# Tuning a minibinder against a Dietzia oxygenase

A loop tryptophan, followed immediately by a second tryptophan, marked the binding site on the target, the ER-bound oxygenase mpaB/mpaB'/Rubber oxygenase catalytic domain-containing protein from Dietzia. All structures and binding effects described here were computed, and only experiments could confirm them.

Target sequence: MTGASTAGPGLIEHLRSRQFLFMLPRAVSLQLMHPAISAAILEHSPSPGFVWLHKQRSVPPTIAMAFDPHPETWIPRRIVVTHDTIRGTEADGNRYHSLDPEVFHFQHATYVDSLFETITRFRGPLGTEERRALYDRCCSWYRAYGISETPLPATVDDFDSYFRDQTGKLAVTPALTRYRGQLLRPRQWWPAAVPSGAIRTFLHPVAARALGVRPSAIDRAVSAAFTSASSLR

Starting binder: MTEEELEEAYSGQNRIILVLEKNSGSREAREKAREIFEETYDYMKRKGASEEEIEEFKFSLRFTLSFFDNPEEILAYLEDLLER

Co-folded model of the target and the binder:
């Protein structure tokens, strides 16, 4: 049940929107460009549909965690079980190492970027104070994982610099190449409802370049129509 | 369950989305969604799904259904299966 309807950045509620799920190809394409994430995915030797299977399993608890302060049975355990496998640490011994904090924070940062973009595209531009408040709430979201806060930028301006720096280091990876088709024409879950032309406009510029994608005028028109039909209130 | 078996089970969830997306206000669509869920649940049981795998599937399904316009009405049709 919902707790209080008390104040807090109302914009975080858009994390629970269909529009955020429509934007997932933006976040996921960047994640697949990360060398550690690419290596971890390929070690599990997944089927062509693997990316969206993982997201169908991992995204719901990740979003729910942002809103449920006391989930008894599933943080952090469910996140480990349902999240993308990132092999960078030993998960076998003296401590919990399924995810490297630097890598895990990068994955989180792609969702933060996608949330900001979702709101901008489907609702309207964020003002300065809205950006600050939303980012502070996203920090609370990250802290709920119980992972080291060392990678967490302190302010939204620090986040912008961090994300620009991190995305500027990305390149084509084997995982990006393998799942190009699933990213650009999803066939499963909520992203499958998004026209391919809109998806091409949703991609982060670094990922679009790596995928060899340049949105056409038709793509932009399709995207505008889709965005208008799916407005956030 | 194997990766392929999980993919088949989650395709059932995607079929539920398709049925409801076109006719979410329809009793017939909700009854069809229920049939697909029951078939998927039975499939998962036959393939030896763990309690954790079943609970993860149910959580993902509740989450996915929450995005339709009338989620309480949809969930009411599935409640006894979701509570299993």
């Amino acid at each position: 049940m919902t707790g209080a309807s008390t104040a807090g950045p109302g914009l975080i509620e858009h994390l629970r929107s269909r529009q955020f799920l429509f934007m997932l190809p933006r976040a996921v394409s960047l994640q697949l460009m990360h060398p550690a994430i690419s290596a971890a995915i390929l070690e599990h030797s997944p089927s062509p549909g693997f990316v969206w299977l993982h997201k169908q399993r991992s995204v719901p608890p990740t979003i729910a965690m942002a809103f449920d302060p006391h989930p008894e049975t599933w943080i952090p355990r469910r996140i480990v079980v349902t999240h993308d496998t990132i092999r960078g640490t030993e998960a076998d011994g003296n401590r919990y190492h399924s995810l490297d904090p630097e890598v895990f924070h990068f994955q989180h940062a792609t969702y933060v970027d996608s949330l900001f973009e979702t709101i901008t595209r489907f609702r309207g531009p964020l003002g300065t104070e809205e950006r600050r408040a939303l980012y502070d709430r996203c920090c609370s979201w990250y802290r709920a994982y119980g992972i080291s806060e060392t990678p967490l930028p302190a302010t939204v301006d620090d986040f912008d610099s961090y994300f620009r720096d991190q995305t500027g280091k990305l390149a084509v990876t084997p995982a990006l190449t393998r799942y190009r088709g699933q990213l650009l024409r999803p066939r499963q879950w909520w992203p499958a409802a998004v026209p391919s032309g809109a998806i091409r406009t949703f991609l982060h510029p670094v990922a679009a370049r790596a995928l060899g994608v340049r949105p056409s005028a038709i793509d932009r028109a399709v995207s505008a129509a889709f965005t208008s039909a799916s407005s956030l209130r | 369950m194997t990766e392929e078996e999980l993919e088949e089970a989650y395709s059932g969830q995607n079929r539920i989305i398709l049925v409801l997306e076109k006719n979410s206000g329809s009793r017939e669509a909700r009854e069809k969604a229920r049939e697909i869920f029951e078939e998927t649940y039975d499939y998962m049981k036959r393939k030896g799904a763990s309690e954790e795998e079943i609970e993860e599937f149910k959580f993902s399904l509740r989450f996915t259904l929450s995005f339709f316009d009338n989620p309480e009405e949809i969930l009411a049709y599935l409640e006894d299966l979701l509570e299993r």

The 84-residue binder met the target mainly through helices 1 and 3, both of which reached those tryptophans, W189 and W190. Each candidate was made from the current lead, the best design up to that point.

## S11P and E56D

Binder S11 in helix 1 had no consistent target partner, and E56 in helix 3 only grazed target R57, R78, V81 and T82. Predicted affinity fell sharply. No reliable bound arrangement emerged, leaving no contacts to interpret. Proline lacks the backbone hydrogen that helices rely on and may have disrupted helix 1, although its effect was not isolated.

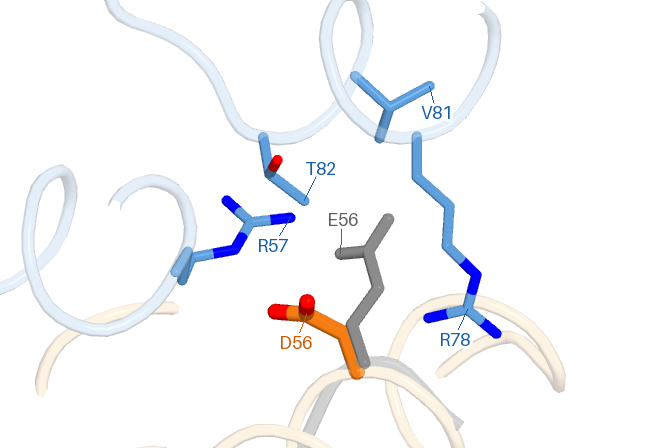
E56D, overlaid on the earlier pose, with the old side chain gray, the new one orange and target R57, R78, V81 and T82 blue. Here and below, any dashes link polar atoms that lie close in one sampled model; some don't hold up in repeat predictions, and the text doesn't count them.

## Q13L and F67Y

On helix 1, Q13 hydrogen-bonded to target Q56, while on helix 3, F67 lay against target R16, S17, R18, L21 and W190. The candidate scored about level with the current lead and was not kept. Leucine gave up the hydrogen bond, whereas tyrosine preserved the ring contacts and added a bond to the target's L15 backbone. The effects may have been small or may have cancelled.

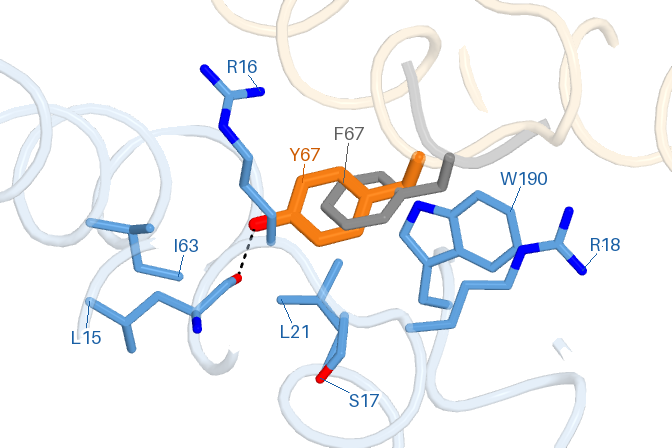
F67Y beside target L15, R18, L21 and W190.

## Y10H and E55K

The binder's Y10 in helix 1 rested on target Q56 and R57, and E55 in helix 3 brushed target R78. This pair came out behind in the prediction. H10 still met R57 and bonded to Q56 through its backbone, but K55 found no lasting partner. The smaller ring may have covered less surface, or lysine may have been unwelcome near the target's arginines.

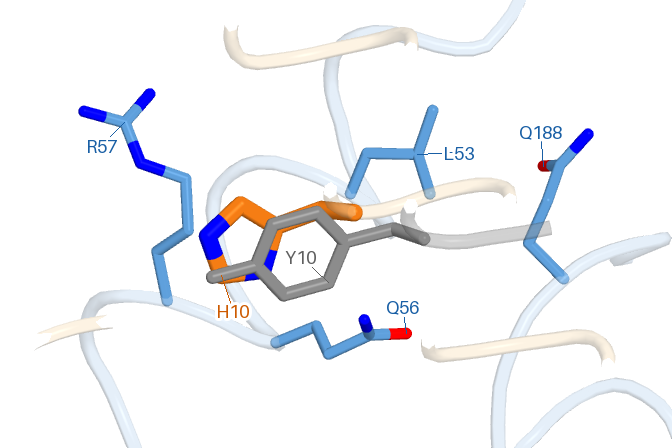
Y10H with target L53, Q56, R57 and Q188.

## Q13L and N14F

Both mutations replaced polar residues of helix 1: Q13 bonded to target Q56, and N14 touched target Q188 and bonded to the W189 backbone. Predicted affinity was essentially unchanged, so the current lead stayed. L13 only skimmed Q56, while F14 settled against target Q188, W189 and A192. Added nonpolar contact plausibly offset the lost hydrogen bonds.

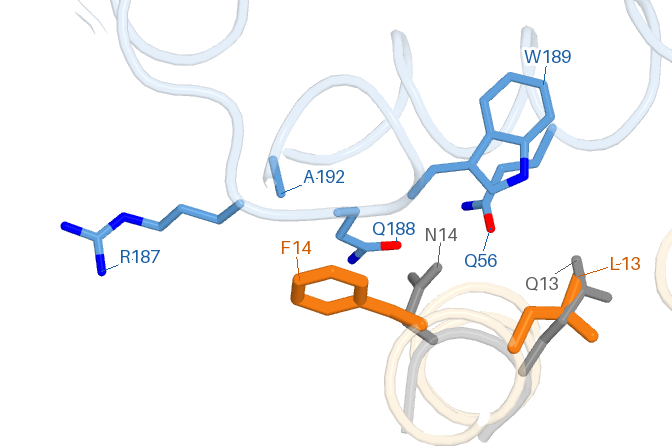
N14F and Q13L near target Q56, Q188, W189 and A192.

## E3D, E56D and F59D

Binder E3 in helix 1 lightly touched target F50, and E56 was similarly peripheral, but F59 in helix 3 covered target P60, P61, A64 and W74. The candidate scored far below the current lead. D3 grazed target H44, D56 had no stable contact, and D59 exchanged the nonpolar patch for a salt bridge to target R77. Replacing that ring with a charge was probably the main cost, though three residues changed together.

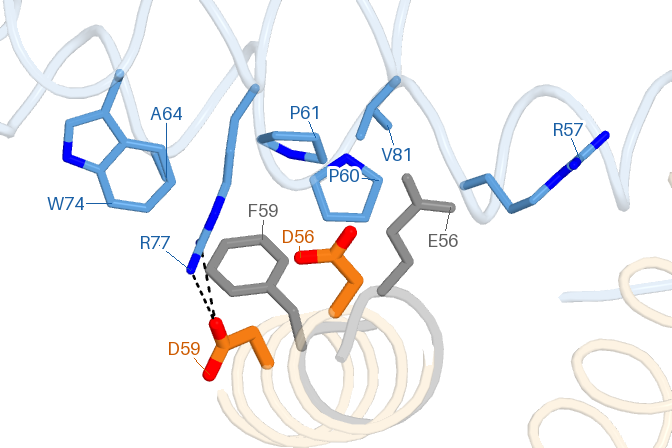
F59D and E56D with target R57, P60, P61, W74 and R77.

## E52K and F59V

In helix 3, E52 formed a salt bridge with target R77, about two turns from the binder's F59 ring. With both replaced, predicted affinity decreased. K52 lost the bridge, and V59 reached only target W74. Valine seemed too short to span the patch, and the charge reversal may have added to the loss.

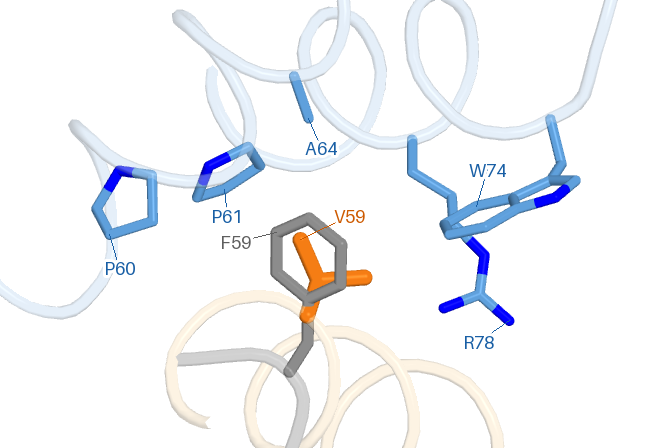
F59V facing target P60, P61, A64 and W74.

## L6E and F63L

L6 in helix 1 made glancing contact with target R57, while F63 in helix 3 nestled among target L21, P60, I63 and W189. The prediction put this candidate far behind. The binder shifted, and L63 met only target P60 and P61. E6 gained a hydrogen bond to target S47, contact with L53 and a salt bridge to R57, which apparently could not compensate for the disturbed nonpolar core.

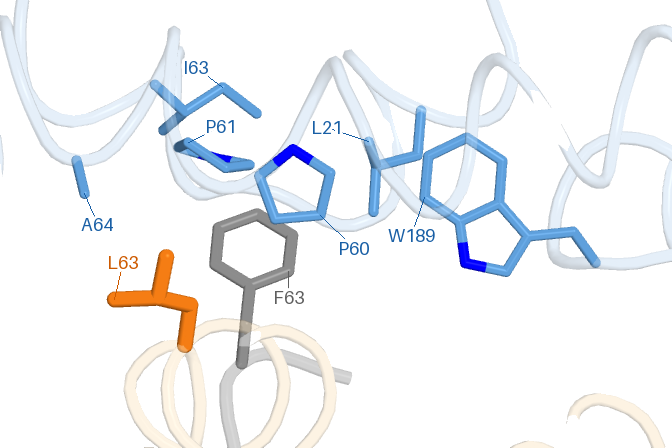
F63L among target L21, P60, P61, I63 and W189.

## E7Q and E52R

Binder E7 in helix 1 hydrogen-bonded to target S47, and E52 held its bridge to target R77. Predicted affinity rose, making this candidate the current lead. Q7 lay against target L53 and bonded to Q188, while R52 only brushed the target. Elsewhere, binder E21 gained a salt bridge to target R18. Unlike glutamate, glutamine can donate as well as accept hydrogen bonds, which may have suited this spot, but neither mutation was tested alone.

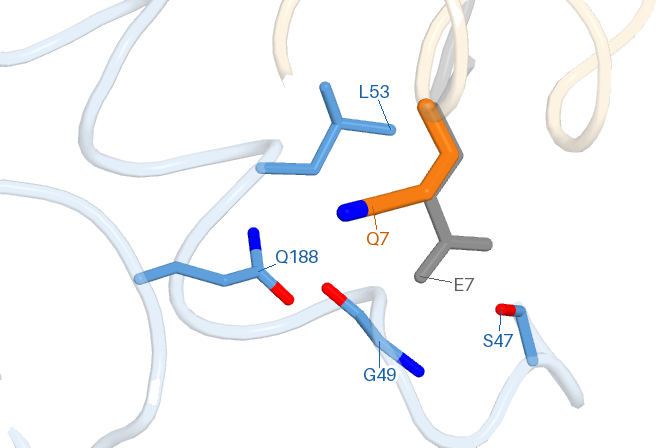
E7Q near target S47, G49, L53 and Q188.

## S60T and F63Q

In helix 3, S60 bonded to the target's Q56 backbone, and F63 occupied its nonpolar niche. The candidate scored below the current lead. T60 touched target R57 but lost the bond, and Q63 retained only target P60. As with leucine earlier, glutamine probably could not replace the broad aromatic surface, although threonine may have contributed.

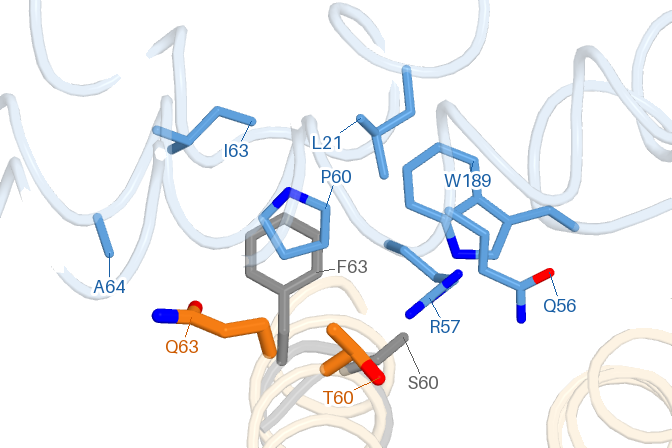
F63Q and S60T with target L21, Q56, R57, P60 and W189.

## I17M, R52E and S60I

I17 in helix 1 leaned on target W189 and W190, binder R52 skimmed target R78, V81 and T82, and S60 held its backbone bond. Predicted affinity increased, and all three mutations were carried forward. M17 kept both tryptophans, and the restored E52 had no steady partner. I60 now pressed against target Q56, R57 and P60, suggesting that broader packing outweighed the serine's hydrogen bond and losses elsewhere, including the binder's E21 bridge. The individual contributions remained unresolved.

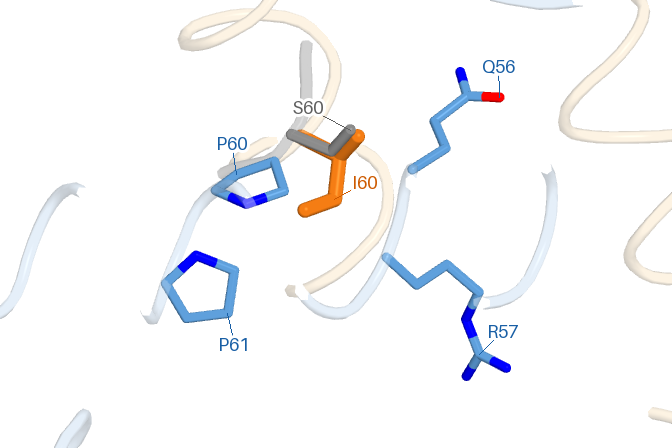
S60I against target Q56, R57, P60 and P61.

## Q7E and T64V

In the new lead, Q7 touched target F50 and bonded to Q188, while T64 in helix 3 hydrogen-bonded to target W189 and, through its backbone, W190. Predicted affinity fell. E7 met target L53 without the Q188 bond, and V64 scarcely reached the tryptophans. Valine resembles threonine in shape but lacks its hydroxyl, so lost hydrogen bonding at either position could explain the result.

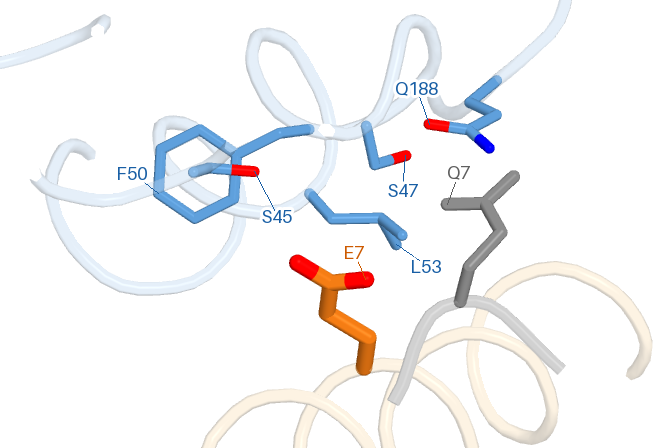
Q7E beside target F50, L53 and Q188.

## Q7E, M17A and I60V

This candidate changed the binder's Q7, partner of target Q188, along with M17 on the tryptophans and I60 on target Q56, R57 and P60. It came out behind in the prediction. E7 bonded to the target's G49 backbone instead, A17 lost contact, and V60 no longer reached R57. The shorter side chains probably left the interface less well filled.

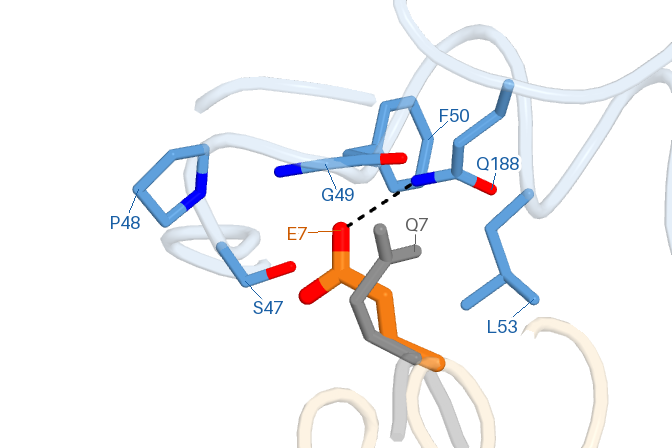
Q7E with target G49, F50, L53 and Q188.

## N14R and M17F

One turn apart on helix 1, N14 bonded to the target's W189 backbone and M17 lay on both tryptophans. Predicted affinity decreased steeply. R14 bonded to target Q188 and the R187 backbone, and F17 retained the tryptophans, but binder E3 lost target S45 and F50. The local contacts did not explain so large a drop; the added bulk may have displaced helix 1.

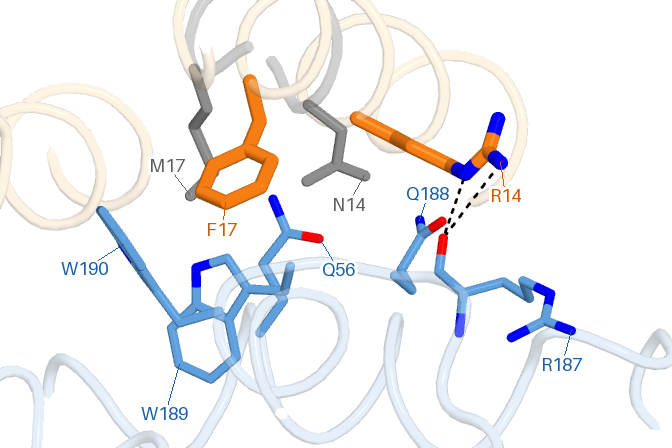
N14R and M17F along target R187, Q188, W189 and W190.

## Q7E, I60N and T64N

Binder Q7 engaged target F50 and Q188, I60 covered target Q56, R57 and P60, and T64 held the tryptophans. This combination scored far below the current lead. E7 turned to target S47 and L53, N60 kept only P60, and N64 bonded to both tryptophans. Those bonds apparently did not repay the lost packing and the cost of drawing polar groups out of water.

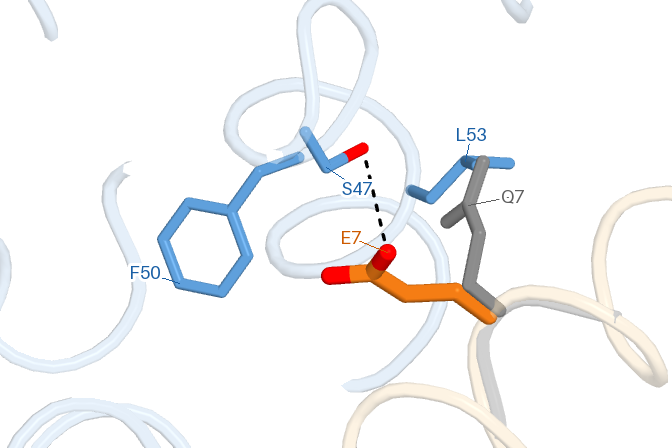
Q7E near target S47, F50 and L53, with the earlier binder overlaid on the new pose.

## F59Y and F67N

On helix 3, F59 contacted target P60, P61 and W74, and F67 spanned target R16, S17, R18, L21 and W190. Predicted affinity held about steady, and the current lead was retained. Y59 lay on target P60, W74 and I75. N67 still touched R18 and bonded to W190 and the R16 backbone, while binder E52 regained its bridge to target R77. These polar contacts may have balanced the missing ring.

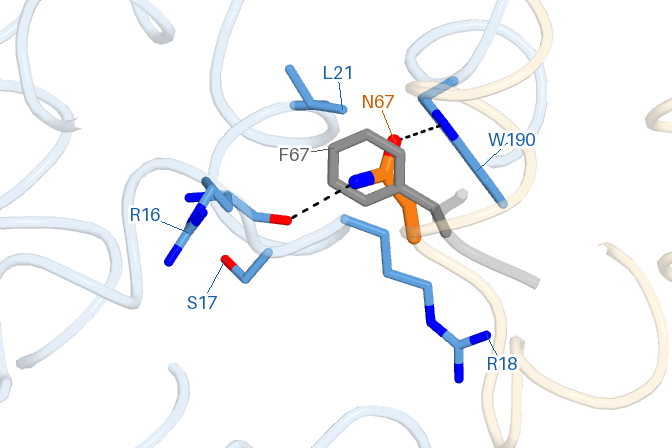
F67N among target R16, S17, R18, L21 and W190.

## The final design and what the target favored

The best design carried E7Q, I17M and S60I. It scored far above the start in the prediction, with a confidently modelled interface.

Final binder: MTEEELQEAYSGQNRIMLVLEKNSGSREAREKAREIFEETYDYMKRKGASEEEIEEFKFILRFTLSFFDNPEEILAYLEDLLER

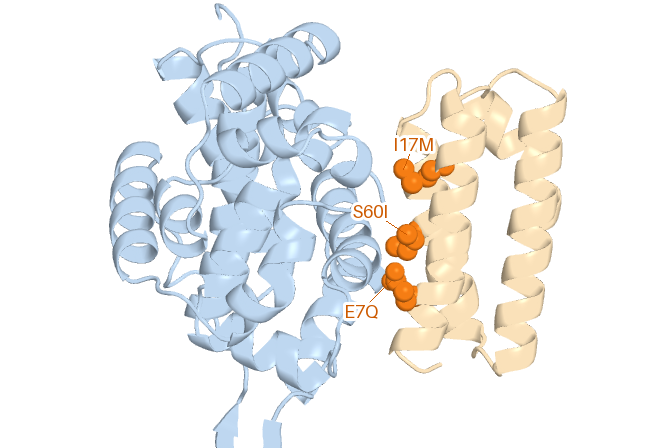
The final complex, with the target pale blue, the binder pale orange and side chains that differ from the start as orange spheres.

The predictions favored a nonpolar core on binder helix 3: an aromatic ring at 59 against target P60 and W74, isoleucine at 60 across target Q56, R57 and P60, and phenylalanine at 63 reaching target W189. The target's tryptophans were well served by binder threonine 64 and a flexible methionine at 17. Helix 1 also fared best with neutral glutamine at 7 and tyrosine at 10, while binder positions 13 and 67 appeared more tolerant.

Because mutations always came in groups, these preferences remained inferences. The predictions disfavored candidates with proline in helix 1, combined bulk at 14 and 17, or small or nonaromatic replacements at 59 and 63, even when new salt bridges formed.